Designing a minibinder against SecA

Our target is a sequence from Bacteroidota annotated as preprotein translocase subunit SecA, possibly a single domain of it. The site combines a helical stretch rich in charged side chains with neighbouring strands that offer aromatic and aliphatic ones.

Here is the target: MLENSCYCCSGKAFEICCQPFLRGNRTPLIPEELMRSRYTAYVLANVDYLLETTLPSKRELYSRREIERWAKNSHWQKLEIIETEENIVMFKAYYRDKKLRPFVHYERSVFEQQEGKWYYADGTIIE

And here is the starting binder, 72 residues long: MIYHIIFILRDDPEARGTYLLLQRLVWGGADEEEIFRIFKAAVRRYVEEDELDDDDIRKLLKRFIAYLRARQ

Predicted structure:
């Protein structure tokens, strides 16, 4: 068992999985890497990373306060990648709220590349 | 982006009546300010003004409307 297993549930150590992306030492090369690092950013309440990796033209649609509040008030349990295809990632994020009620966020996320970097562009909640 | 407040409004029994009202108003093309007033009141049952202000709630509403329209 890896002592510092990455929050994104990849099975890799944090230091060689999401941490380099969060520190800016590496840039995600595929949408799945970006999705995993964004999930880890929610676990760590790294709002700057979430906004920086959102498509620039869409950042104004999001409230920093809302993102921070939700990230900090949620007990993040698990990320499960369901399917990946080109610029699409389908995933389930398992979490509990402050009352410990369980939730499953099932999303089909669309990613876009601009100037060689992947960005989160849009998401549709499934079910 | 994850939509926790939508799940609360949809799934909490105390909010369900309001959720269904908002769905009907959005699908029926009601006035946006009327939708906002009702949505804000629903959100305020869970979130104080110093946590999320009106501008924050309007951003939430845009995403909530998009969520509802995807299910029309």
């Amino acid at each position: 068992m890896l002592e510092n297993s990455c929050y994104c549930c990849s099975g890799k150590a944090f230091e060689i999985c999401c941490q380099p992306f969060l520190r800016g030492n590496r840039t995600p090369l595929i949408p799945e890497e970006l999705m995993r690092s964004r999930y880890t950013a929610y676990v760590l309440a790294n709002v700057d990373y979430l906004l920086e990796t959102t498509l620039p033209s869409k950042r104004e649609l999001y409230s920093r306060r809302e993102i921070e509040r939700w990230a900090k008030n949620s007990h993040w349990q698990k990320l499960e990648i369901i399917e990946t295809e080109e610029n699409i990632v389908m995933f389930k994020a398992y979490y509990r709220d402050k009352k410990l009620r369980p939730f499953v966020h099932y999303e089909r996320s669309v990613f876009e590349q601009q100037e060689g970097k992947w960005y989160y562009a849009d998401g549709t909640i499934i079910e | 982006m994850i939509y926790h407040i939508i799940f609360i409004l949809r799934d909490d029994p105390e909010a369900r009546g309001t959720y269904l009202l908002l769905q009907r108003l959005v699908w029926g093309g009601a006035d946006e300010e009327e939708i906002f007033r009702i949505f804000k009141a629903a959100v305020r049952r869970y979130v104080e003004e110093d946590e999320l202000d009106d501008d924050d709630i309007r951003k939430l509403l845009k995403r909530f409307i998009a969520y509802l329209r995807a299910r029309q």

At the outset, the binder's first helix lies against target W70, Y95, F103, H105 and I125. Its fourth helix and the loop leading into it meet the target from L61 to R69. Every structure and outcome we discuss is a computer prediction, and none is a measurement. Each mutant is made from, and compared with, the best design so far, which we call the incumbent.

We begin with V47→Y and L52→Q, and computed binding goes down. Binder V47 only grazes target R69, but L52 rests against target R65 and E66. A polar glutamine may cover those side chains less well, though the mutant has no reliable pose to inspect.

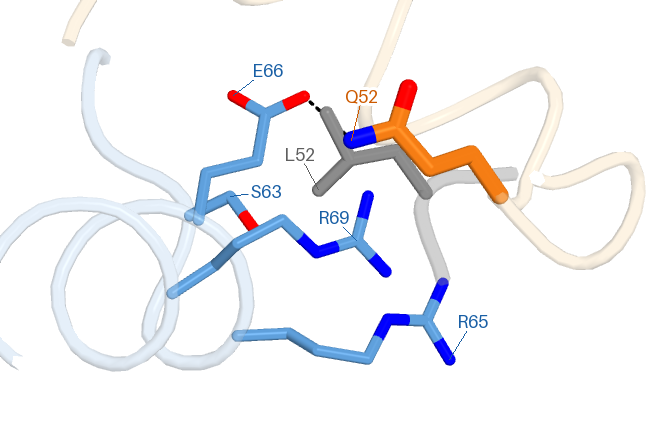
L52→Q beside target R65, E66 and R69, with the old side chain gray, the new one orange and target residues blue. Only one of the repeated predictions is pictured each time, with dashes for its possible hydrogen bonds; some don't hold up in repeat predictions, and the text doesn't count them.

Next come D56→V and K59→Y, which underperform in silico. In the fourth helix, binder D56 hydrogen-bonds to target S63 and forms a salt bridge with R65, while binder K59 lies along target L61, Y62 and S63. The mutant's placement is uncertain, but valine can make neither of the aspartate's polar interactions.

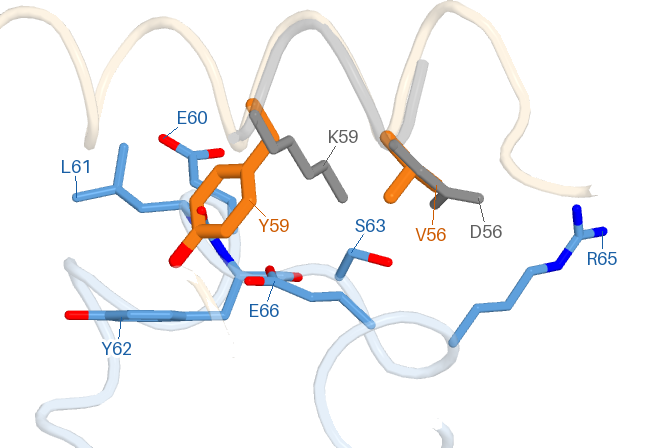
K59→Y and D56→V, overlaid on the earlier pose near target Y62, S63 and R65.

With M1→L and D50→Y, computed binding goes up. The binder's first residue leaves target Y42, Y62, I67 and E107 to settle against E66 and W70. Binder D50 has no steady partner, whereas the tyrosine touches target R69, W70 and N73. It also makes a backbone hydrogen bond to target R69, as binder Y46 loses one. Either replacement could be responsible, and both carry forward.

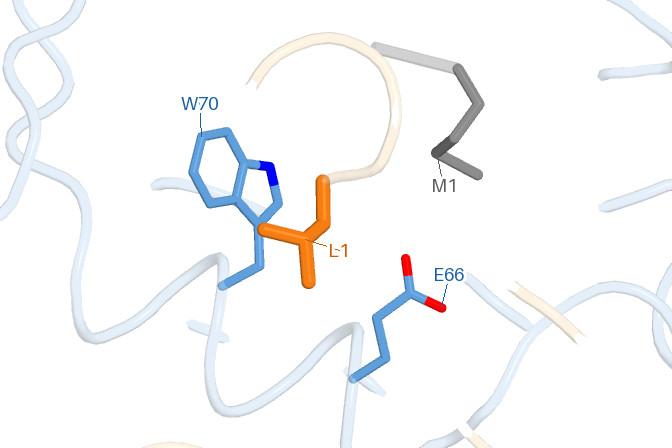
M1→L near target E66 and W70, with the old binder overlaid on the new pose.

The mutant carrying D53→E and R63→M underperforms badly in silico, with no dependable pose. In the incumbent, binder D53 pairs with target R65, and binder R63 leans on target Y62 while pairing with E66. Methionine gives up that charge, and the longer glutamate may fit the loop poorly.

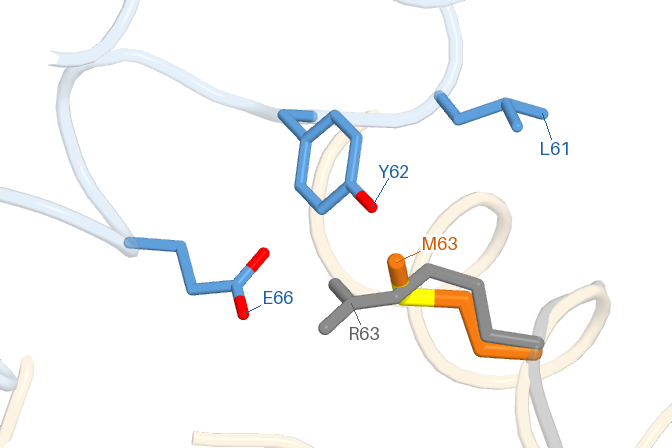
R63→M, overlaid on the earlier pose near target L61, Y62 and E66.

Now take L1→K, E51→W and K59→Q. Computed binding drops sharply, and the new arrangement is unresolved. The replacements put a charge where leucine meets target W70, remove the acid facing target R69, and shorten the side chain that reaches target Y62's backbone. Any of these could hurt.

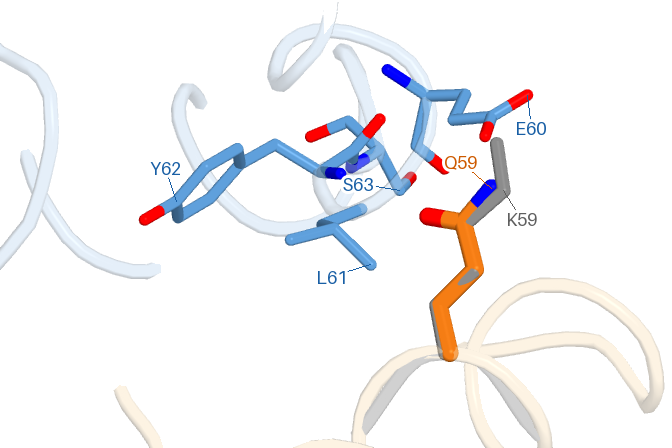
K59→Q, overlaid on the earlier pose beside target E60 through S63.

Y3→I with E51→N underperforms in silico. The isoleucine keeps the tyrosine's partners, target H105 and I125. The asparagine trades a salt bridge with target R69 for a backbone hydrogen bond, so the lost charge is a plausible cause, though the lost ring may matter too.

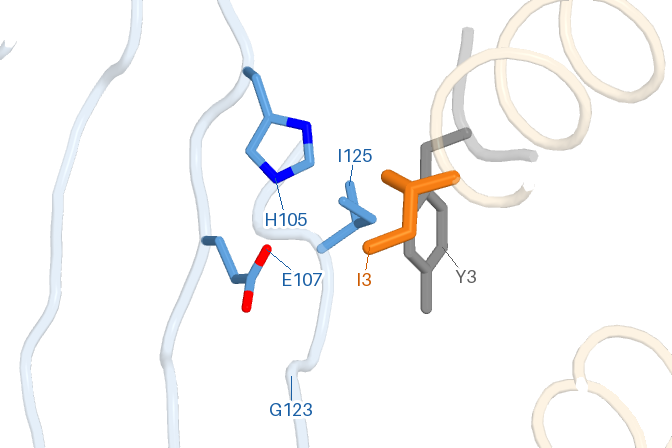
Y3→I beside target H105 and I125.

I8→V with D12→E outperforms the incumbent in silico. Valine sits against target F103, which isoleucine only brushes. In the following binder loop, glutamate forms a salt bridge with target R101 where aspartate has no lasting contact, presumably because the extra carbon gives it reach. We keep both.

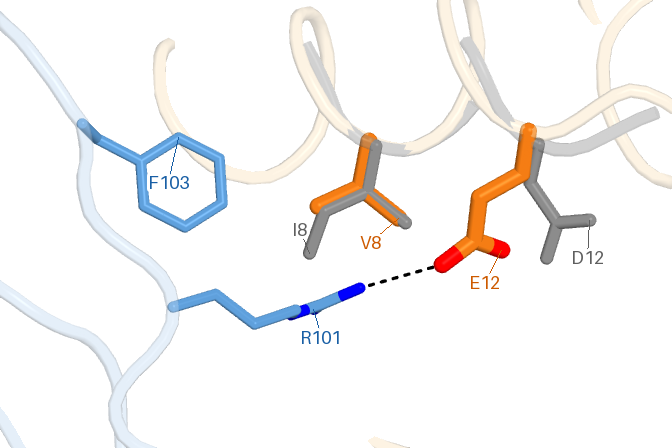
I8→V and D12→E with target R101 and F103.

For H4→K and E12→M, computed binding goes down steeply. Binder H4 nestles among target W70, Y95, D97 and F103, hydrogen-bonding to Y95. No trustworthy pose emerges, but a flexible, charged lysine probably suits this largely aromatic pocket poorly, and methionine cannot keep the salt bridge to target R101.

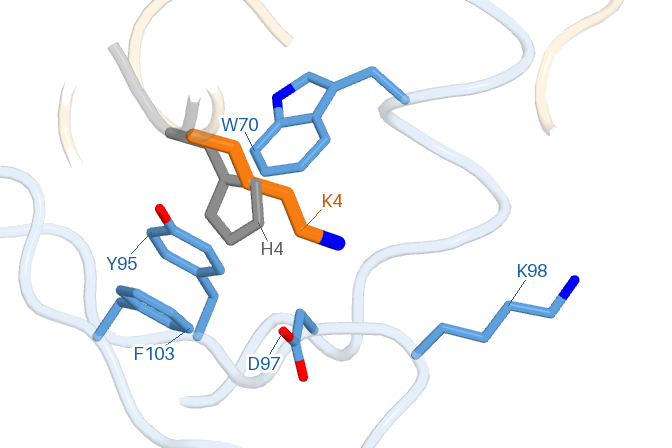
H4→K, overlaid on the earlier pose among target W70, Y95, D97 and F103.

The pair E51→S and L60→P underperforms in silico. Serine exchanges the salt bridge to target R69 for a backbone hydrogen bond to R65. Proline still touches target E66 but may strain the fourth helix. Elsewhere, the binder's first two residues gain backbone hydrogen bonds to target E66, while binder Y3 loses target H105 and I125, and binder H4 loses target D97.

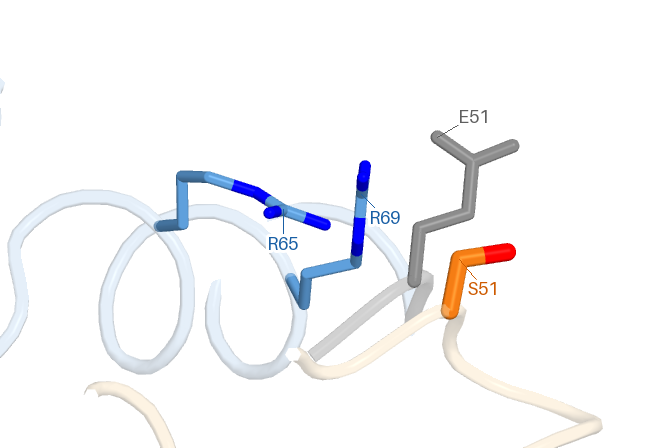
E51→S beside target R65 and R69.

When we turn to D53→N and K59→M, computed binding falls a long way. The neutral asparagine hardly reaches target R65, the aspartate's salt-bridge partner. Methionine stays against target Y62 and S63 but loses L61 and the hydrogen bond to Y62's backbone. Similar shapes without the charges appear insufficient.

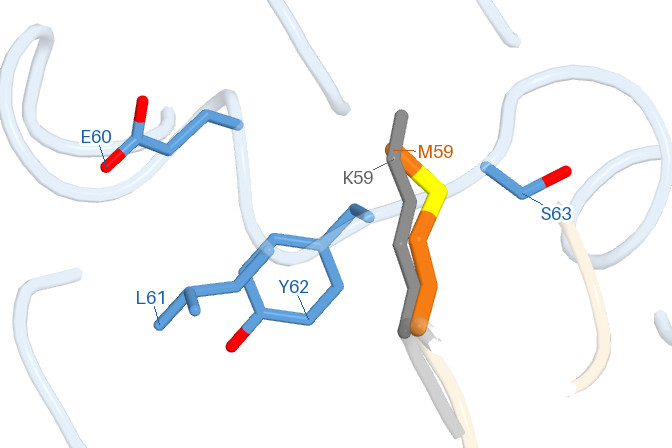
K59→M beside target E60 through S63.

E49→G and K59→R together underperform heavily in silico. Glycine removes a salt bridge to target K98. Arginine preserves the positive charge, yet of the lysine's partners it retains only target L61. Binder L52 also slips off target R65 and E66, and a new bridge from binder E48 to target K99 evidently fails to compensate.

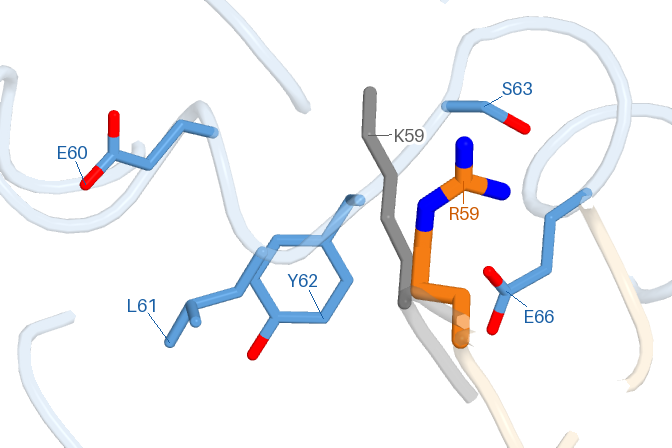
K59→R near target L61, Y62 and S63.

With A41→G, V47→L and E48→P, computed binding rises, and we have a new incumbent. None of these binder positions, in the third helix and the loop after it, steadily touches the target before or after, so direct contacts do not explain the gain. The effect may be indirect: binder R45 no longer crowds the like-charged target R101, and binder K59 gains a hydrogen bond to target E60's backbone while leaving L61. The bridge from binder E49 to target K98 disappears, suggesting it is dispensable.

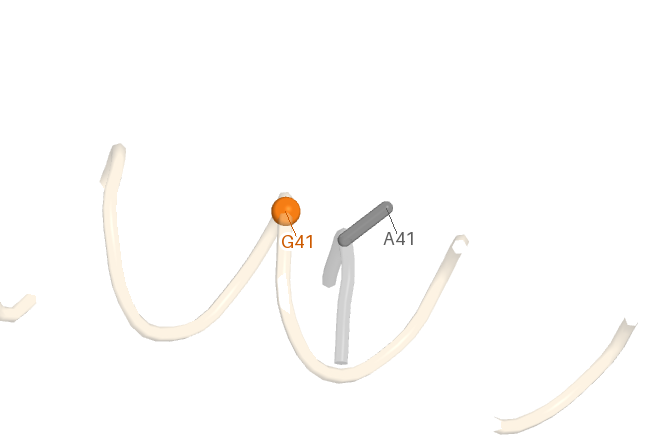
A41→G, with no target residue near enough to draw.

The combination of L52→A, D53→E and R63→T underperforms by a wide margin in silico and cannot be placed with confidence. Binder L52 is by now a marginal contact, but D53 still pairs with target R65. Threonine, short and neutral, seems unable to replace the arginine's links to target L61, Y62 and E66.

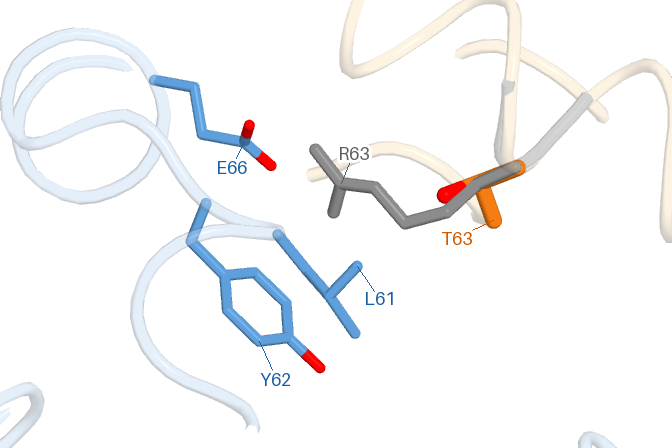
R63→T, overlaid on the earlier pose near target L61, Y62 and E66.

Consider H4→N, E12→Q and L60→Y. Computed binding goes far down, leaving the pose in doubt. Asparagine lacks the ring that fits between the target's aromatics, glutamine lacks the charge for target R101, and tyrosine may be too bulky beside target E66. We cannot separate these effects.

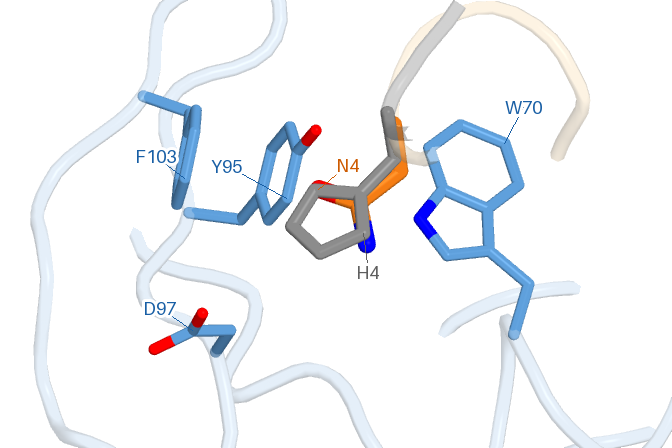
H4→N, overlaid on the earlier pose among target W70, Y95, D97 and F103.

L61→V and R71→K, both in the binder's fourth helix, outperform the incumbent in silico and are retained. Binder position 61 has no steady target contact either way, and lysine pairs with target E127 just as arginine does. The contacts leave this gain unexplained.

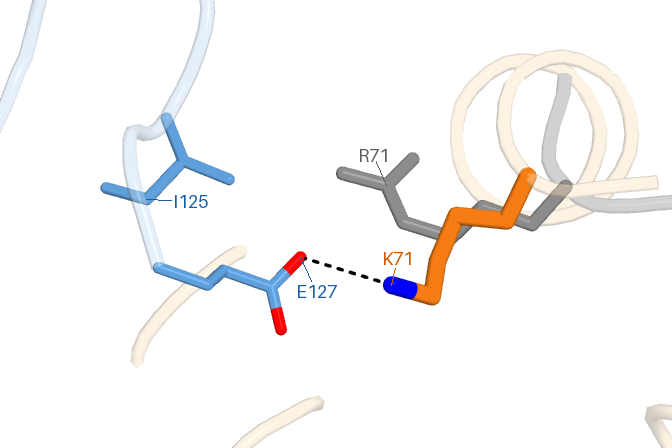
R71→K near target I125 and E127.

With Y50→Q, D56→L and K59→R, computed binding drops greatly, and no pose is convincing. The binder loses the ring lying on target R69 and N73, and the acid that engages target S63 and R65. Arginine may also fail to reproduce the lysine's hydrogen bonds to the backbone of target E60 and Y62.

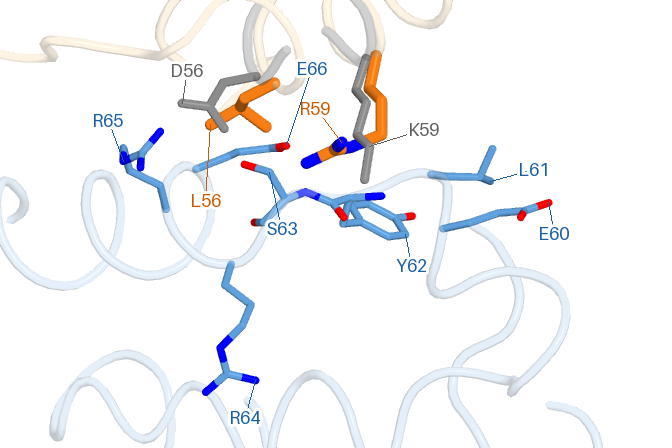
K59→R and D56→L, overlaid on the earlier pose near target E60, Y62, S63 and R65.

The best design overall therefore carries M1→L, I8→V, D12→E, A41→G, V47→L, E48→P, D50→Y, L61→V and R71→K. It far outperforms the start in silico, and its interface is predicted with confidence.

Its sequence is: LIYHIIFVLRDEPEARGTYLLLQRLVWGGADEEEIFRIFKGAVRRYLPEYELDDDDIRKLVKRFIAYLRAKQ

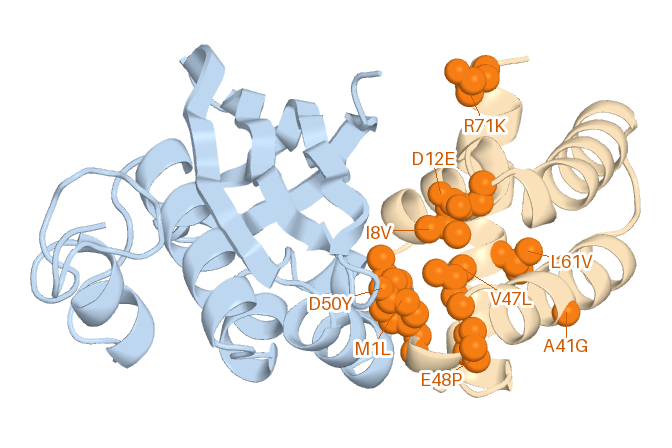
The final complex, with the target pale blue, the binder pale orange and side chains that differ from the start as orange spheres.

So what does this target want? Against its aromatic and aliphatic surface, the predictions favor nonpolar or aromatic side chains at binder L1, Y3, F7 and V8, with H4 supplying both a ring and a hydrogen bond to target Y95. They also favor a tyrosine at binder position 50, lying on target R69 and N73.

Around these, they favor matched charges. Binder E12 faces target R101, binder E51 faces target R69, and binder D53 and D56 share target R65. Binder K59 reaches the backbone of target E60 and Y62, binder R63 pairs with target E66, and binder R10 and K71 meet target E127.

The predictions argue against neutralizing the binder's charges at 12, 51, 53, 56, 59 or 63, removing its H4 ring, or putting proline or tyrosine at its position 60. Even the conservative D53→E and K59→R appear only in mutants that underperform. Because every mutant combines replacements, each of these single-position preferences remains an inference.